# Side-chain edits in a minibinder against a bacterial cytoplasmic protein

The target was a bacterial cytoplasmic protein, or possibly one domain of it: MVIYDPEYLQQAHRASIFHKTQIEQSDICGCFYCLGIFYPDGILEWTDQENSAGETAWCPLCAMDAVIGSASGFPVTDRGFLIQMNAKWFSSDDDDETDE

The starting design was an 87-residue minibinder: QEARFEVKAKTELRDLEKNLRYFARRLGFRGSRRGNVFVLRNKNGNPVFRIRAGNSVRIIVRSKDKEDFLALLRFAKQIIKIILKQQ

Predicted structure:
């Protein structure tokens, strides 16, 4: 199993937002929230319409904005990559709440 | 400006917390949880998004900043879609 260092996973996150052009150039997409893999034409909804850098896809399987397209150069079909991205960005938080 | 949403769907806030905290991080909001209530605050500390989970889900979006308000409205729609896909 390939182990990705934290800096690589940090850089990969940049490919998950403001990426409509890159997604449209991709052959395949992966979601690091649900670990689903799908074709770009399966994407139904986008957000960040006000951003001049481009729109952000919602995963068609789980609705999270955690999609990376293969045109990014990241290994979006490697389940190990998606699992490690999931762990970095969606790990549990044990913080107590403060009442306001 | 203020918008309110209610969804008749049973969910636990702990099942949504990862989604809520990820959104907060991406857009620069500070998130906090108390029981089945989660609140997002802007950079000034003002609450702009509140969600209560349980036998139903209630979401309140409130912001004086128009661009923040629109982004939070889309996030409310996103959270509702996430909840419904989990049913």

The target's site consisted mostly of loops, with acidic residues such as Glu45, Asp48, Glu50 and Asp65 alongside a nonpolar surface formed by Trp58, Ala63 and Met64. The binder met it mainly with two helices, the first presenting Asn19, Tyr22, Arg25 and Arg26, and the second Arg74, Lys77, Gln78, Lys81, Ile82 and Lys85. All structures and binding effects here were computed, and would need experiments to confirm them.

1. Q78R, in the binder's second helix, was predicted to be very harmful. Gln78 had rested against the target's Trp58 and hydrogen-bonded to Asp65 and the backbone of Ala63. The arginine variant could not be placed reliably on the target, so a poor fit for the longer side chain was only an inference. The starting design remained the running best.

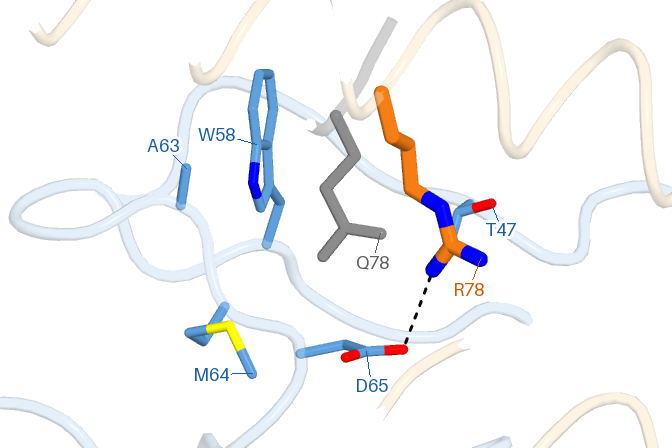
Q78R near target Trp58, Ala63 and Asp65, with the old side chain in gray, the new one in orange and target residues in blue. These views use one predicted model apiece and draw its polar contacts as dashes; only those that persist from model to model count as bonds in the text.

2. R33K, in the binder's second strand, had an essentially neutral predicted effect. Arg33 had made no consistent target contact, and lysine only brushed Glu97 and Thr98 in the target's acidic tail. Exchanging positive side chains at the periphery probably changed little, and the edit was not kept.

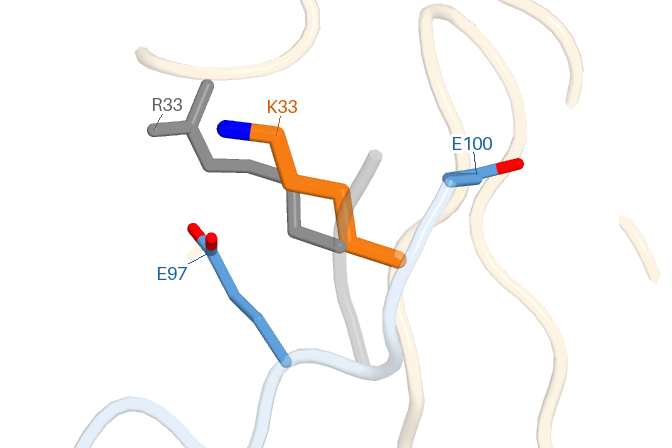
R33K with target Glu97 and Glu100.

3. With N19P, in the first helix, the variant was predicted to bind more tightly. Asn19 had lain against the target's Met64, and proline kept that contact while also reaching Tyr33. Elsewhere, binder Arg74 gained a salt bridge to target Asp48. Proline often disrupts helices, but its compact nonpolar ring may have suited these hydrophobic neighbors better than an amide did. This variant became the running best.

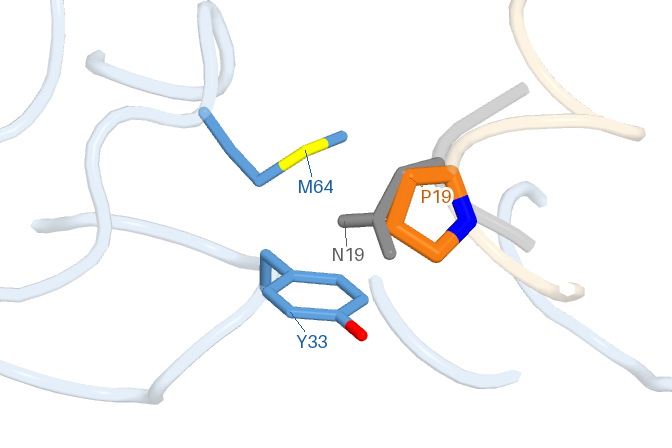
N19P beside target Tyr33 and Met64.

4. E67L, in the second helix, was predicted to be helpful and was carried forward. Neither side chain touched the target consistently, so direct contacts did not explain the gain. Removing a negative charge may have eased the approach to an acidic target. Among other shifts, binder Arg21 gained contact with target Asp94 and a salt bridge to Asp95.

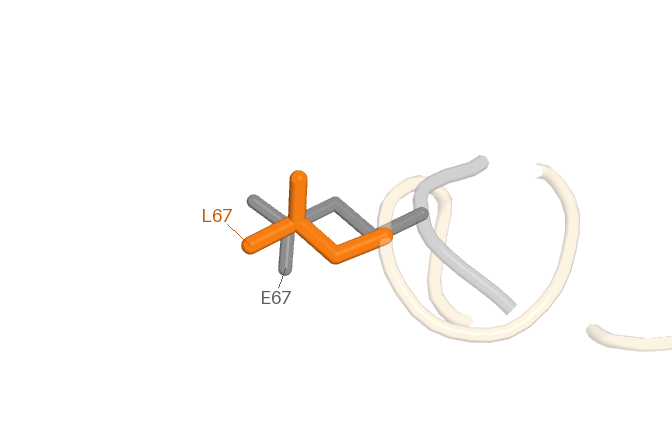
E67L, with no target residue close enough to draw.

5. For R74N, in the second helix, the predicted effect was negative. In the running best, Arg74 formed salt bridges with the target's Asp48 and Asp65, whereas the shorter, uncharged asparagine only grazed Thr47 and Trp58. The lost charge pairing probably accounted for the decline, and arginine stayed.

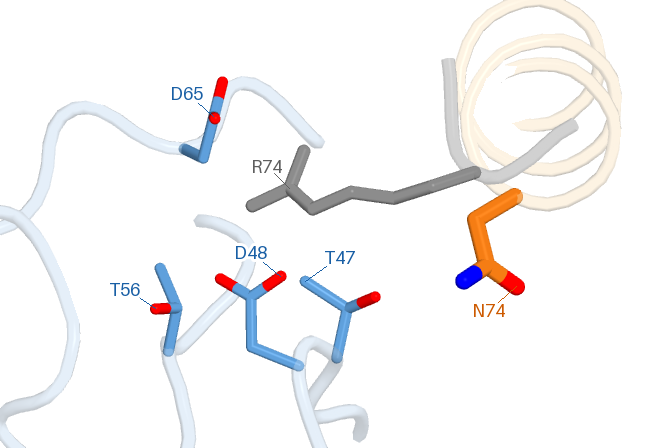
R74N among target Thr47, Asp48, Thr56 and Asp65.

6. The I51T variant, edited in the fourth strand, was predicted to bind more weakly and was set aside. Neither residue had a lasting target contact, although binder Arg21 lost its salt bridge to target Asp95. A smaller, more polar side chain might have disturbed the binder's own packing, but the interface offered no direct explanation.

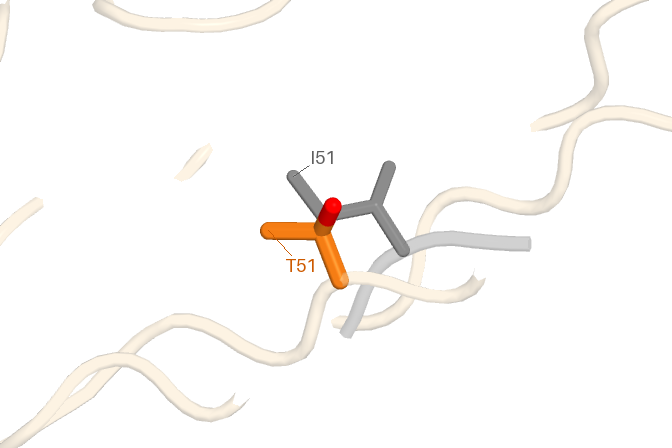
I51T, with no target residue near enough to appear.

7. L27R, in the first helix, had a positive predicted effect. Leu27 had not engaged the target consistently, but arginine formed salt bridges with its Asp48 and Asp65. Binder Arg26 also gained hydrogen bonds to target Ser16, and binder Lys18 to the backbone of target Phe90, while binder Pro19 lost touch with target Tyr33. Extending a positive charge into the acidic cluster seemed to outweigh the losses, and the edit joined the running best.

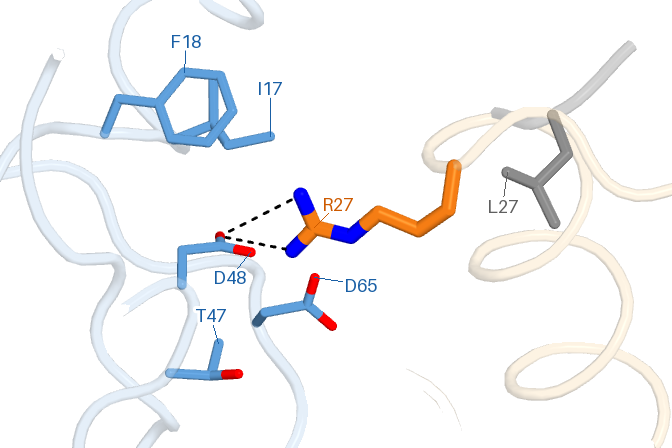
L27R with target Ile17, Phe18, Asp48 and Asp65.

8. R74N, now made on the design containing Arg27, was predicted to be harmless but offered no gain. Here Arg74 had contacted target Thr47, hydrogen-bonded to Gln49 and paired with Glu50, while asparagine hydrogen-bonded to Thr47. Binder Arg27 had taken over the target's Asp48 and Asp65, which may explain why an edit that was costly earlier was now tolerated. The running best kept Arg74.

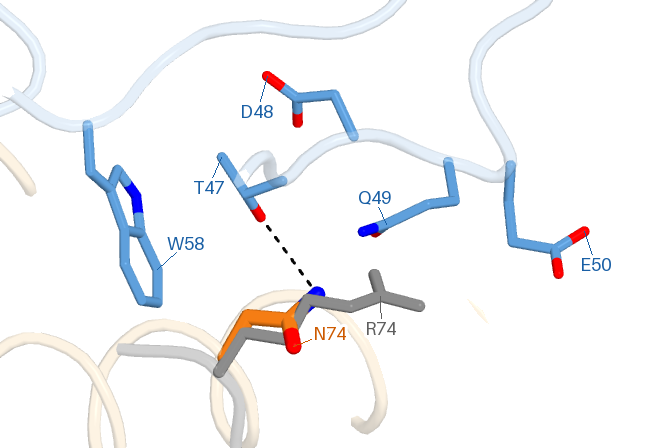
R74N beside target Thr47, Gln49 and Glu50.

9. A71L, in the second helix, gave a variant predicted to bind more tightly, which became the running best. Alanine had only skimmed target Glu50, and leucine made similarly faint contact with Thr47 and Asp48. Binder Leu70 settled against target Glu50, while binder Arg27 lost its bridge to target Asp65. The added bulk may have adjusted how the helix met this loop, though the contacts left the cause uncertain.

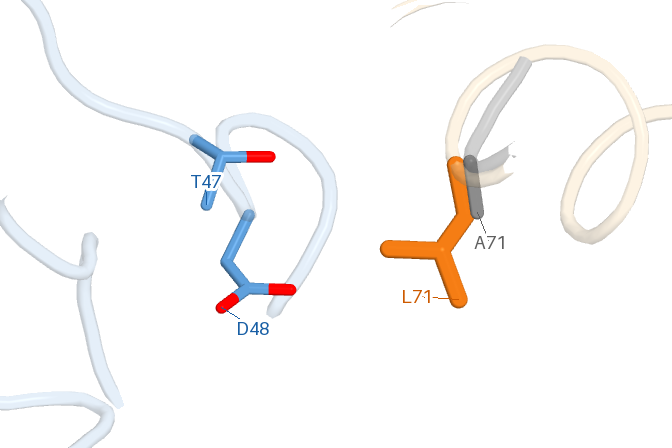
A71L near target Thr47 and Asp48.

10. K81R, in the second helix, left predicted binding about the same. Lys81 had lain against target Trp58 and formed a salt bridge with Glu45. Arginine preserved the bridge without the tryptophan contact, suggesting that the charge mattered more than the shape of the group carrying it. Lysine was retained.

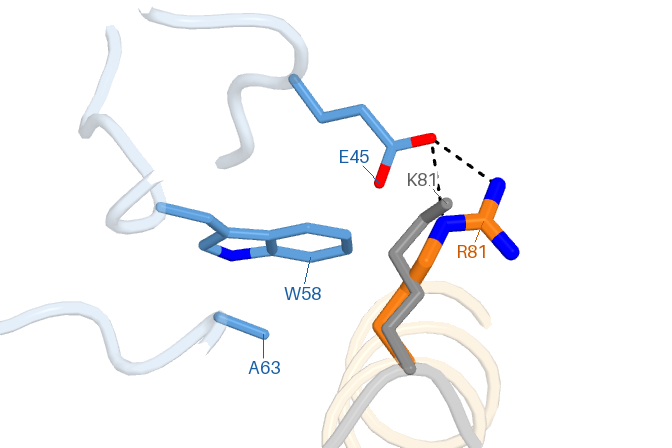
K81R with target Glu45, Trp58 and Ala63.

11. The predicted effect of Q78F, in the second helix, was strongly negative. Phenylalanine contacted the target's Tyr33, Cys62, Ala63 and Met64 in an altered pose, but its ring could not replace glutamine's hydrogen bonds to Asp65 and the Ala63 backbone. Binder Pro19 also came away from target Met64. New nonpolar contact apparently did not compensate for a well-placed polar group, and the edit was dropped.

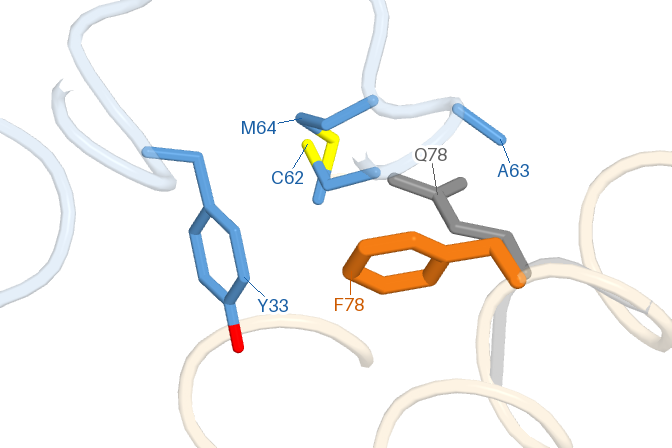
Q78F, with the old binder laid onto the new pose, near target Tyr33, Cys62, Ala63 and Met64.

12. R33H, in the second strand, was predicted to make little difference and was not adopted. Arginine had made only glancing contact with the target's tail from Glu97 to Glu100, and histidine did likewise with Thr98 and Asp99. As with lysine earlier, the position seemed too loosely engaged to matter much.

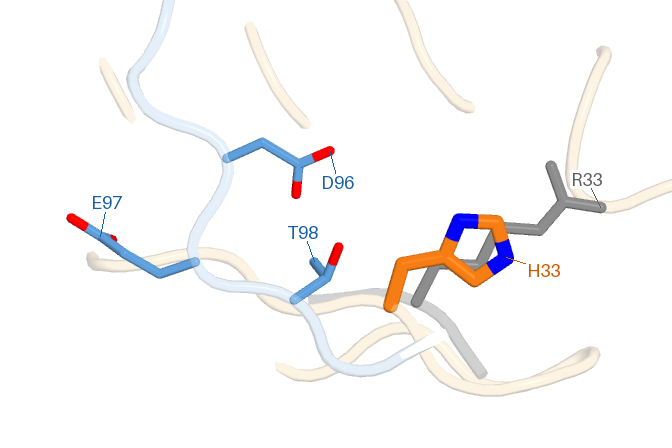
R33H near target Asp96, Glu97 and Thr98.

13. With P19F, in the first helix, the binder was predicted to bind far more weakly. Proline had touched target Met64, and phenylalanine touched both Met64 and Tyr33. On the binder's other helix, however, Gln78 lost its hydrogen bond to target Asp65, and Lys85 lost its bond to the backbone of target Pro60. The large ring may have wedged the surfaces out of alignment. Proline stayed.

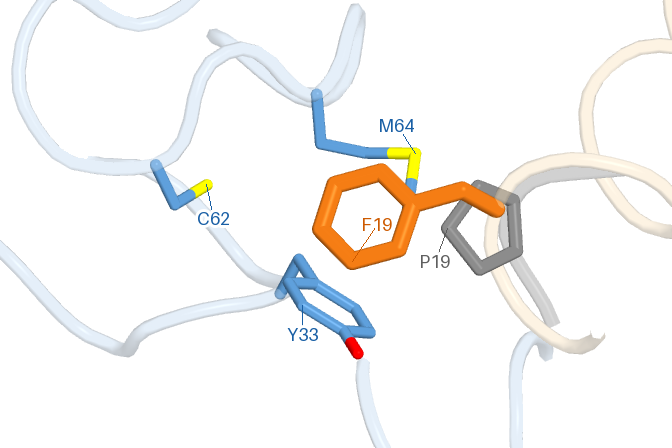
P19F beside target Tyr33, Cys62 and Met64.

14. R27I, in the first helix, was predicted to be very harmful and was discarded. Arginine's salt bridge to target Asp48 disappeared, and isoleucine, like the original leucine, found no stable partner. Binder Arg26 also lost its hold on target Ser16 and Ile17. Both comparisons at position 27 therefore suggested that a long, positive side chain served the acidic loop and helped position its own neighbor.

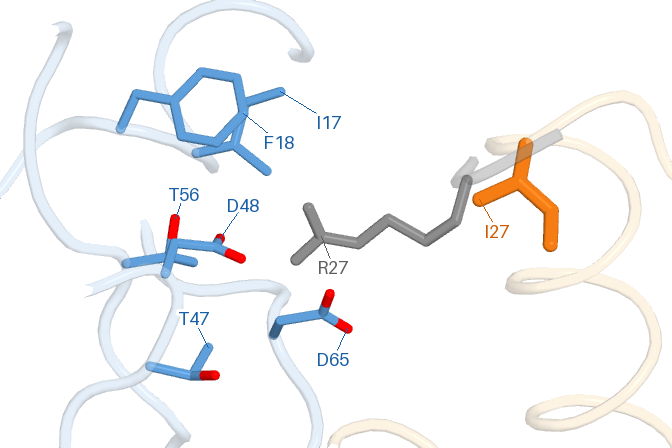
R27I with target Ile17, Phe18, Asp48 and Asp65.

15. Q78R, applied to the current running best, had a large negative predicted effect. This time arginine could be modelled against target Trp58 and Ala63, with a salt bridge to Asp65, but it lacked glutamine's hydrogen bond to the Ala63 backbone. Binder Ile82 also lost contact with target Met64. Size and hydrogen-bond geometry appeared to count for more here than complementary charge, and Gln78 remained.

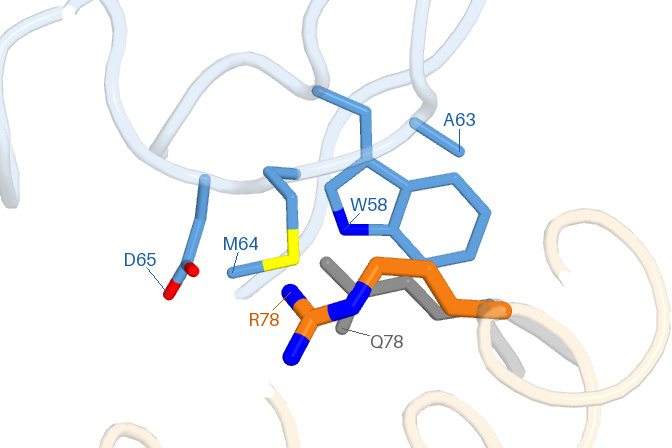
Q78R among target Trp58, Ala63, Met64 and Asp65.

16. L67Y, in the second helix, was predicted to be harmful. Leu67 by now rested against target Glu50, and tyrosine did the same, so the local contact did not explain the difference. Binder Gln78 lost its bond to the backbone of target Ala63, hinting that the larger ring shifted the helix. The running best was unchanged.

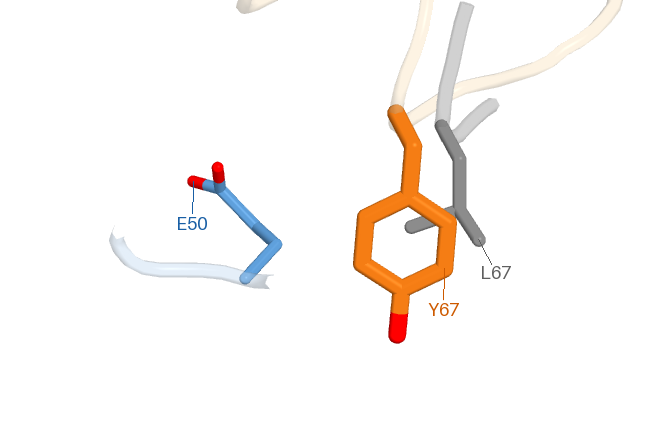
L67Y next to target Glu50.

The best design overall carried N19P+L27R+E67L+A71L and was predicted to bind far more tightly than the start, with a confidently modelled interface: QEARFEVKAKTELRDLEKPLRYFARRRGFRGSRRGNVFVLRNKNGNPVFRIRAGNSVRIIVRSKDKLDFLLLLRFAKQIIKIILKQQ

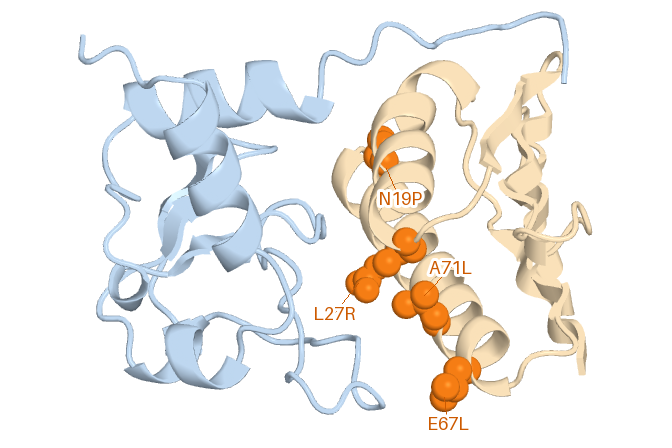
The whole final complex, with the target in pale blue, the binder in pale orange and side chains that differ from the start as orange spheres.

Against this target, the predictions favored a binder that combined positive charge with a close fit along the loop containing Ala63, Met64 and Asp65. The clearest preferences in the binder were for glutamine at 78, hydrogen-bonding to that loop, compact proline at 19 against target Met64, and arginine at 27 reaching target Asp48. Leucine was favored at binder positions 67 and 71, for less evident reasons. Either lysine or arginine at 81 could pair with target Glu45, while binder Arg74 mattered less once Arg27 was present, and position 33 tolerated both replacements. The binder's Tyr22, Arg26, Ile82 and Lys85 also supported the modelled interface, although no edit tested them.

The predictions disfavored aromatic bulk at binder positions 19, 67 and 78, arginine at 78, leucine or isoleucine at 27, glutamate at 67, and threonine in place of Ile51. An added contact or salt bridge was not enough in itself: the favored side chains suited the acidic surface while leaving both helices seated against it.